The target was a SUKH-4 immunity protein from Hymenobacter, or possibly one domain of it. Its binding site was formed largely by loops, with several helical residues alongside, and mixed acidic side chains, nonpolar patches and exposed backbone groups.

Target sequence: MSITLLPVLEVAAPAIDWDQVGPSPFATFWQNPSAWEEFQAKILRLSGFADHRQAVKGSKYLRIDDWQPEGLRRLINAHLGATGDDRMPVEESCALFGGGVLFIDNVPVLFPQCCSTIATVYDWKPLLVPQFQEGYFCLEGHPAPKAIREEEYLTIICEDEGEDFYPPTPPVIRVKVADLAVAVEQAEWQMQRLCEQVNALSAEFGAESISRYLIQGV

Starting binder, a helical miniprotein of 88 residues: MKNKDKFKIITLIMRHIYIGQKEGVPREEIFEELDELSEEFPEFTDFFKDVLEELRSFDDEELKRLAEDFKFGPSQKVLRFFRKFLSR

A model of the two together, with the target as the first chain:
């Protein structure tokens, strides 16, 4: 069993001319990935992210391993908002929107849920400590999955009475803790690279170590 | 209190309001349920209740609009609305 936790970012609520995008494709991105890939590529082009890769074909999520300073600057400015009174100070903002996508055998099975930020990637590591027993995690998003530790296994329950997981998610995912630990370590390495890239821009935003707020959510 | 913890609490509150409104739960019952929920987070109860007090000041249409905007992800508009709590 191959397990990957892939950190992703999204361009949330882009301020673009939706008439130029045109109508959305039929069905959903997991049912019609090729048409949705073209649709998302149009959105990315109009948003100024034409050179950024979809982490999962047709989805709104972007890989974090190929960003350039210009792209990150654009994303952060879009996230903080307009200049003047409507602009959010970095220290008061949530982290950039995104999270971690869980892949099992190279198939994406659990996506960041609504309102999730990239800081939720860090919510996976506490599941690995020996004293962890049970709890909901990735709580910046909704619905949130629940993890249950059973010695060397974690059971991840992706069910909620008020909301469905989107896209459709296996209601029960069972993984070895050791396999997840490797995936989390690799995700954290990617997160560390992203933090360094984001921090390199800190002076432009009038603060120090802006990854504390925009990536880590501290 | 970390910003991440503040956003977790805001997410819990706004999700509960949205679901309650969608299911036709009366406004006062929604807030009573949220007051009870705040006690399950003893480290954050004061912050939780401060947010609830602010939301109680909204009329029904304002609250509905805020919760609907939140349903599709917290826009910067929604986050600016909670701005004063985020700076504390």

Every structure described here, and every gain, loss or tie in affinity, was estimated by computation rather than measured. Each candidate was made by changing the best design so far, called the template, and was compared with it. All changes refer to binder residues.

## Candidate 1: K4R

In the binder's first helix, K4 formed a salt bridge with target D123, hydrogen-bonded to the backbone at A119 and G217, and lay against E140. Under K4R, predicted affinity for the target rose sharply, and this candidate became the template.

R4 kept these interactions and added a salt bridge to target E140. The guanidinium group of arginine spreads its charge and hydrogen-bond donors more widely than the amine of lysine, which probably let it serve both acidic residues at once.

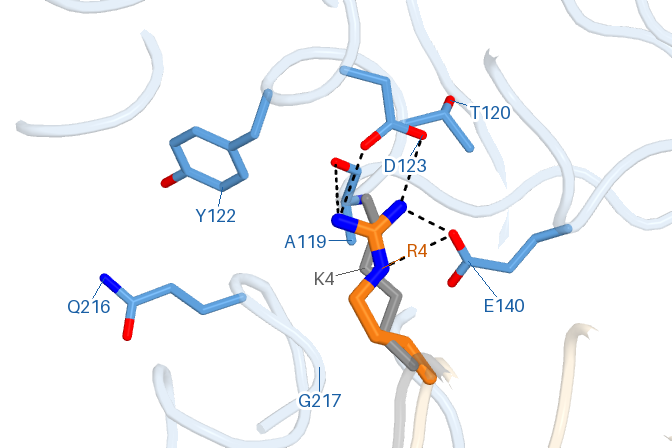
K4R beside target A119, D123, E140 and G217, with the old side chain in gray, the new one in orange and target residues in blue. The close-ups each come from a single predicted structure, whose polar contacts are dashed; only those that persist from model to model count as bonds in the text.

## Candidate 2: L86Q

L86, in the binder's fifth helix, rested against target E92. In comparison to the template, the binder carrying L86Q showed essentially no change in predicted affinity, and the template was kept.

Q86 still touched target E92 and added a hydrogen bond to its backbone. Elsewhere, some contacts formed while others lapsed, including the side-chain packing of binder T11 against target E140 and H142. These shifts may have cancelled out, and an extra hydrogen bond evidently did not guarantee an advantage.

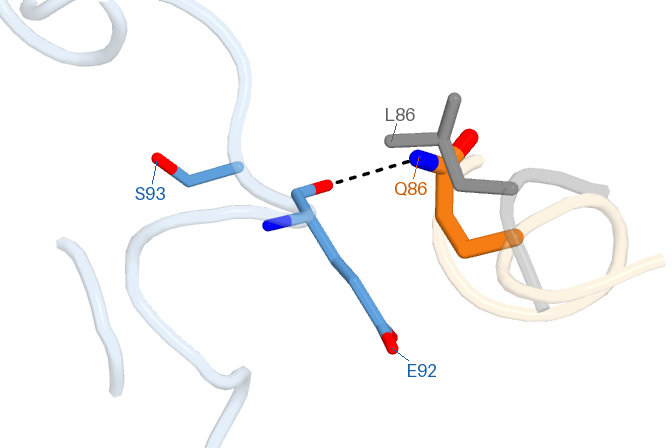
L86Q beside target E92 and S93.

## Candidate 3: N3R

N3, near the start of the first helix, hydrogen-bonded to the target backbone at E91, S93 and V218. After N3R, the modelled binder showed a large loss in affinity relative to the template, and the change was discarded.

R3 retained the bond to target E91 and lay against E92 and V218, but the bonds to S93 and V218 disappeared. Binder K2 also lost touch with target V218. The short amide of asparagine seemed to fit this cluster of backbone groups in a way that a long side chain could not, even one whose charge complemented the nearby glutamates.

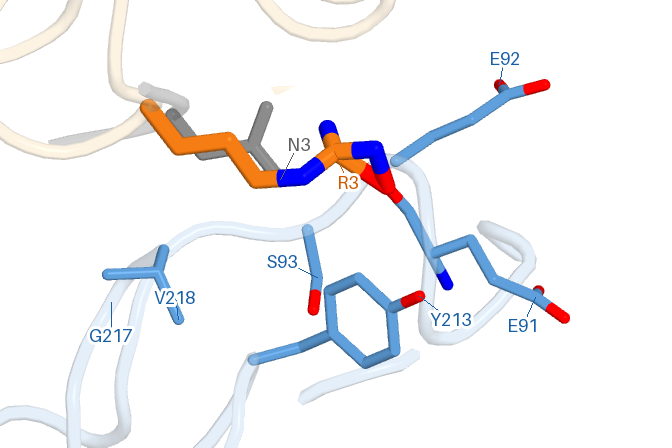
N3R among target E91, E92, S93 and V218.

## Candidate 4: N3P/K8R/P74L

Alongside the replacement of N3 and its backbone-binding amide, this candidate altered K8, which lay against target L139 and E140, and the loop residue P74, which touched target A12, F97 and C115. With N3P/K8R/P74L, the binder was predicted to grip the target less well, so the template stood.

R8 gained a salt bridge to target D123, and L74 kept the proline's partners while adding a backbone hydrogen bond to A13. P3, however, only rested against target E92 and S93, and binder R4 and T11 lost their bonds to target G217 and E140, respectively. Proline cannot donate hydrogen bonds, making N3P a plausible cause, although the three changes were not separated.

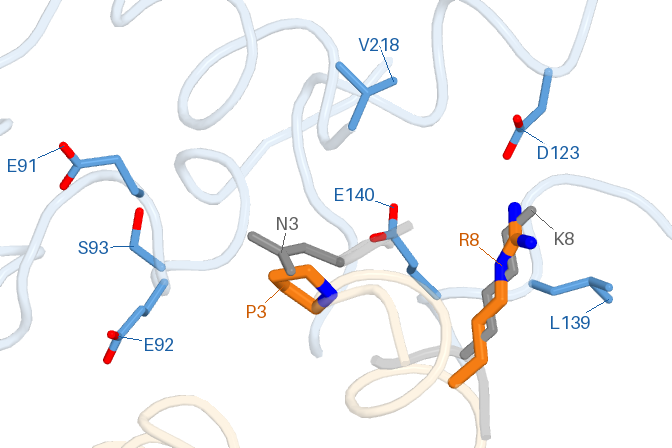
N3P and K8R with target E91, E92, S93, D123, L139 and E140.

## Candidate 5: T11S

T11, midway along the first helix, hydrogen-bonded to the backbone of target E140 and nestled against E140 and H142. The computed effect of T11S on affinity was detrimental, and threonine was retained.

S11 preserved the hydrogen bond but lost the packing. Because serine is threonine without its methyl group, this comparison suggested that the position needed a small nonpolar surface as well as a hydroxyl.

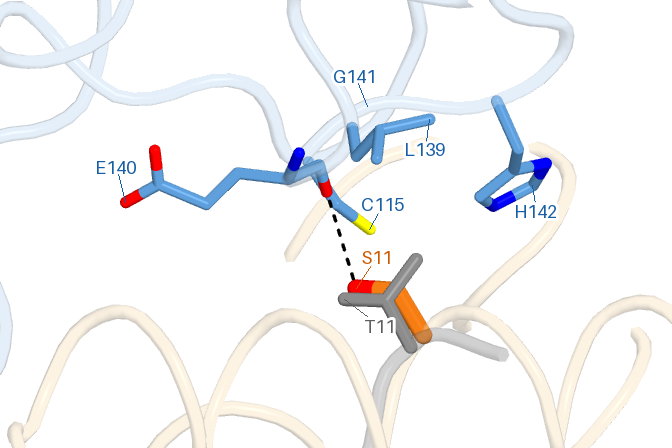
T11S beside target E140, G141 and H142.

## Candidate 6: T11Y/P74F/L79G

In the template, T11 sat against target E140 and H142, P74 against A12, F97 and C115, and L79, in the fifth helix, against H79, M88 and F97. Swapped into the template, T11Y/P74F/L79G severely impaired predicted binding and was not carried forward.

No reliable bound structure emerged, so the new contacts could not be read. The aromatic rings may have crowded spaces fitted to smaller residues, while glycine would have removed a nonpolar side chain and could have weakened the helix. No one change could be singled out.

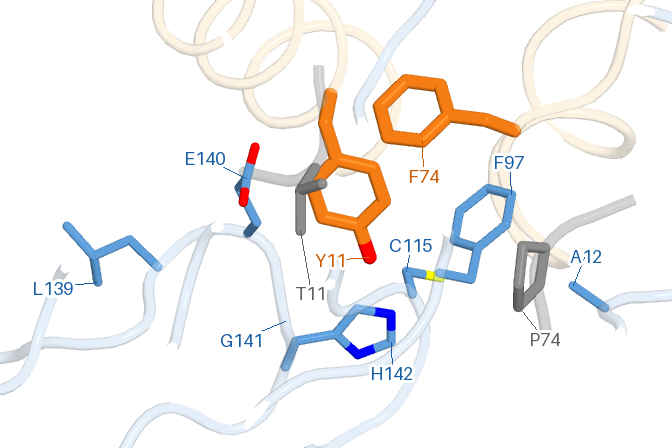
T11Y and P74F with target A12, F97, C115, E140 and H142.

## Candidate 7: R4Q/R83H/L86Y

R4 bridged target D123 and E140. In the fifth helix, R83 formed a salt bridge with target E92, bonded to the backbone at D85 and R87, and touched M88 and P89, while L86 also met E92. Under R4Q/R83H/L86Y, computed affinity fell steeply, leaving the template in place.

The binder could not be positioned on the target with confidence. Replacing both arginines with largely neutral residues presumably removed electrostatic anchors from two helices, although the bulk of Y86 may also have contributed.

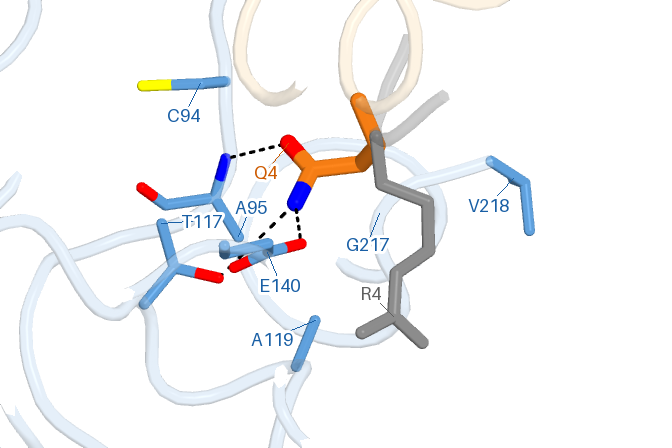
R4Q with target A119, E140 and G217.

## Candidate 8: R4N/T11M/Q76W

These changes fell on R4, the partner of target D123 and E140; on T11, next to E140 and H142; and on Q76, a fifth-helix residue that only grazed A78, H79 and G81. In comparison to the template, the binder carrying R4N/T11M/Q76W showed a large loss of predicted affinity and was set aside.

N4 hydrogen-bonded to target T117, E140 and the A95 backbone but made no salt bridge. M11 met target C115 instead of the threonine's partners, and W76 merely brushed A13. Binder F7 and K8 also lost contact with target E140 and L139, respectively. The first helix thus appeared to have loosened its hold on that loop, through changes whose individual shares remained unknown.

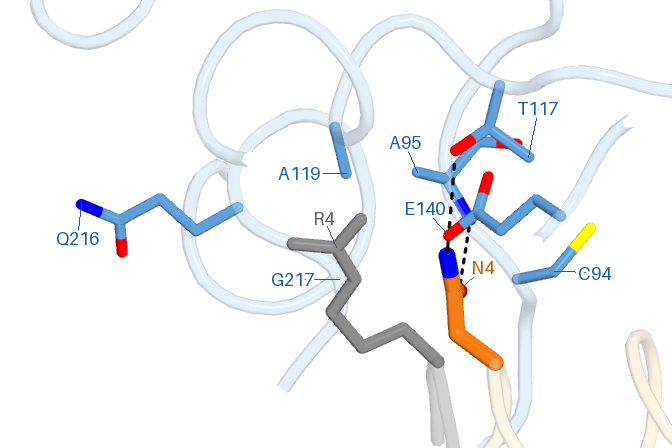
R4N among target C94, A95, T117, E140 and G217.

## Candidate 9: L79K

Binder L79 lay in a mostly nonpolar patch formed by target H79, M88 and F97. After L79K, the binder was expected to have lower affinity than the template, which was retained.

K79 made only glancing contact with the same residues. Branched leucine probably covered the methionine and aromatic rings better than flexible lysine, whose charged tip favors water.

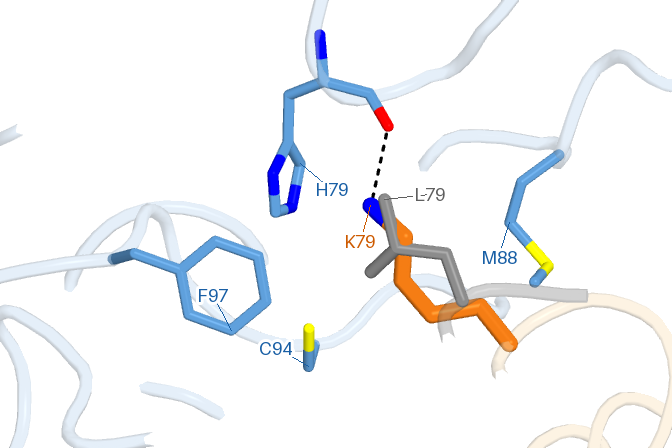
L79K beside target H79, M88 and F97.

## Candidate 10: N3P/R15K

N3 bonded to the target backbone at E91, S93 and V218. Further along the same helix, R15 formed salt bridges with target D160 and E163 and leaned on H142. With N3P/R15K, the modelled binder gripped the target far worse, and neither change was kept.

The calculation yielded no dependable arrangement of the complex. Proline again removed the amide at position 3, and lysine, despite its charge, may have spanned two carboxylates less well than arginine. R15K was not tested alone, so its cost was uncertain.

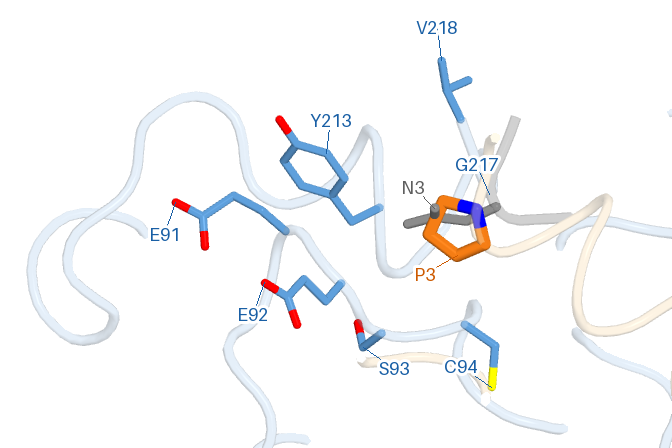
N3P with target E91, E92, S93 and V218.

## Candidate 11: R4M/P74W

R4 paired with target D123 and E140, while P74 occupied the surface formed by A12, F97 and C115. The predicted effect of R4M/P74W on affinity was strongly detrimental, and the template remained.

Here too the binding geometry was unresolved. Methionine offers a long side chain but no charge to answer the acidic residues, and tryptophan may have been too large at position 74. Either could have accounted for the loss.

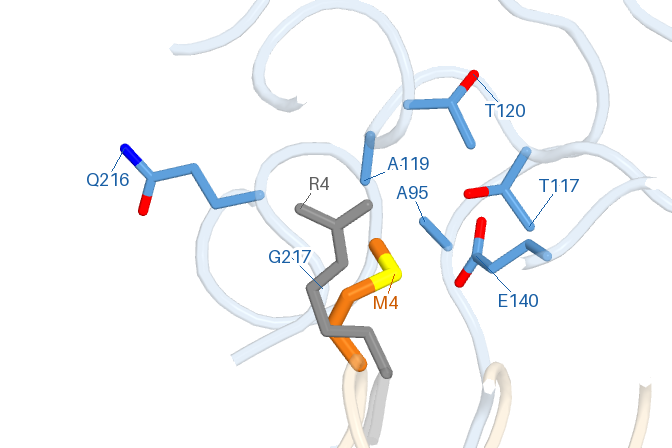
R4M with target A119, E140 and G217.

## Candidate 12: F70W/K71S/F82Y

In the binder's fourth helix, F70 touched target C115 and K71 formed a salt bridge with E163. F82, in the fifth helix, lay against target S93 and C94. Swapped into the template, F70W/K71S/F82Y boosted predicted binding, and this candidate became the new template.

W70 settled against target H142, S71 only skimmed C114 and H142, and Y82 had no consistent partner. Binder L86 now reached target C94. The broad indole ring may have suited the histidine, but with a salt bridge lost and the changes made together, the contacts did not clearly explain the gain.

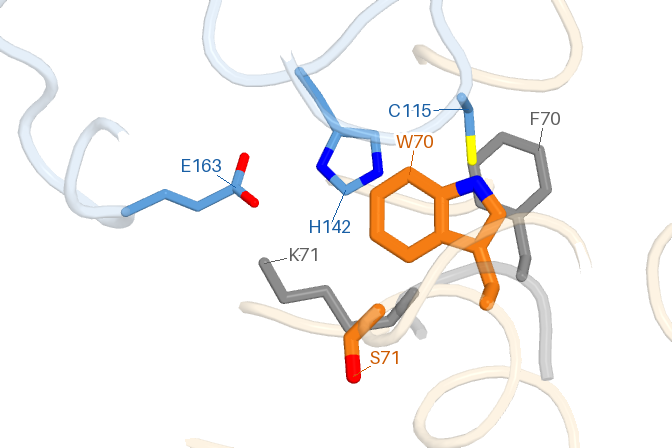
F70W and K71S with target C115, H142 and E163.

## Candidate 13: N3E/I19T/L86T

In the new template, N3 bonded to the target backbone at E91 and S93, I19 of the first helix covered G162, and L86 touched C94. Under N3E/I19T/L86T, predicted affinity dropped markedly, and the candidate was discarded.

No trustworthy placement of the binder was found. Glutamate would have brought negative charge close to target E91 and E92 while removing the amide donor, and both threonines offered less nonpolar surface than their predecessors. These were possible causes that the combination left untested individually.

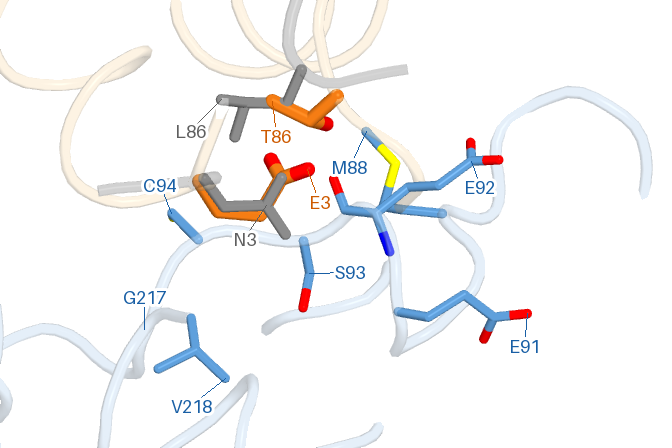
N3E and L86T, with the variant laid onto the earlier design's pose, near target E91, E92, S93 and C94.

## Candidate 14: S71L/S87R

Both serines were marginal to the interface, S71 lying near target C114 and H142, and S87, at the end of the fifth helix, near M88 and E92. In comparison to the template, the binder carrying S71L/S87R showed a large loss of computed affinity and was not adopted.

L71 pressed against target H142, whereas R87 found no lasting partner. Meanwhile, binder T11 lost its hydrogen bond and packing with target E140, and binder F7 left T117. Added bulk beside H142 might have displaced the first helix, although S87R could not be excluded as a cause.

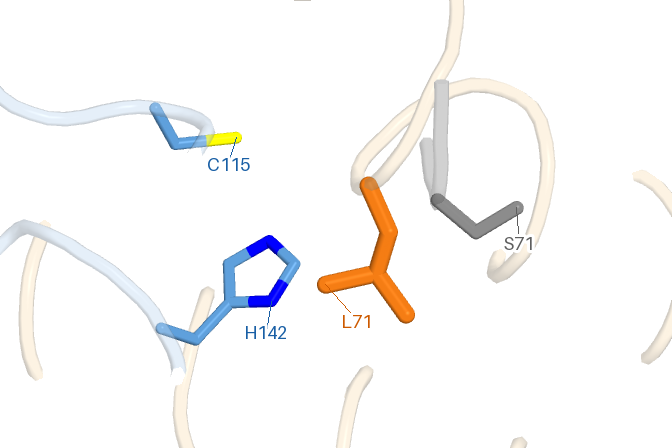
S71L beside target C115 and H142.

## Candidate 15: F7H/P74L

F7, in the first helix, contacted target C94, F97, C115, T117 and E140, and P74 adjoined it on A12, F97 and C115. After F7H/P74L, the binder showed a predicted gain in affinity over the template, and both changes were kept.

H7 touched a smaller area, target C94 and E140, but hydrogen-bonded to the C115 backbone. L74 retained the proline's partners, and binder N3 and L79 gained packing against target E92/S93 and A12, respectively. Histidine may have satisfied a backbone group that phenylalanine could only cover, while leucine maintained the nonpolar contact. Neither change was isolated, and the earlier appearance of P74L in a weaker candidate showed how a combination could obscure the worth of its parts.

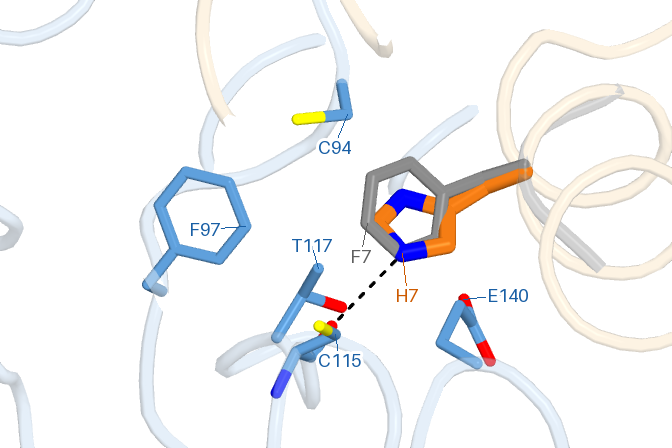
F7H among target C94, F97, C115, T117 and E140.

## The final design and the target's preferences

Candidate 15 was the best design overall. It carried K4R, F7H, F70W, K71S, P74L and F82Y, had a confidently modelled interface, and was predicted to bind far better than the starting binder.

Final sequence: MKNRDKHKIITLIMRHIYIGQKEGVPREEIFEELDELSEEFPEFTDFFKDVLEELRSFDDEELKRLAEDWSFGLSQKVLRFYRKFLSR

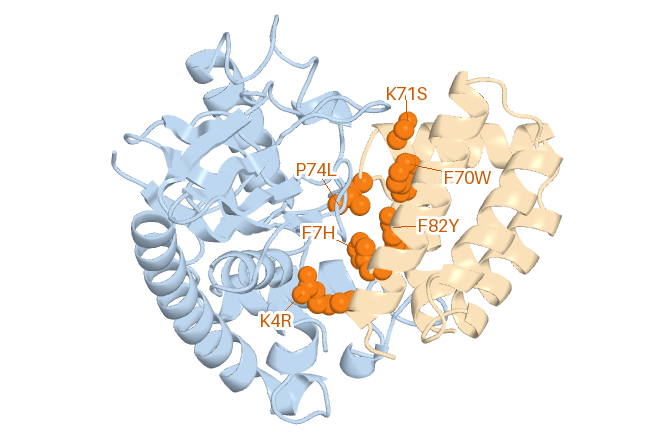
The final complex, with the target in pale blue, the binder in pale orange and the side chains that differ from the start as orange spheres.

The predictions favored a first helix that matched the target's acidic residues and exposed backbone. Single changes gave the firmest evidence: arginine at binder position 4 to bridge target D123 and E140, asparagine at 3 to bond to the backbone at E91 and S93, and threonine at 11 to supply both a hydroxyl and a methyl group beside E140 and H142. R15 against target D160 and E163, and H7 against the C115 backbone, extended this pattern on less direct evidence.

Across the rest of the interface, the predictions favored leucine at binder position 79 to cover target F97, and, within combinations, leucine at 74 and tryptophan at 70 beside a small residue at 71. R83 remained in contact with the target backbone and M88, while position 86 accepted either leucine or glutamine. The changes to avoid were replacing N3 or T11 and putting lysine or, less certainly, glycine at 79. Neutral residues at 4 and large aromatic residues at 74 also appeared unfavorable, although they were only ever tested alongside other changes.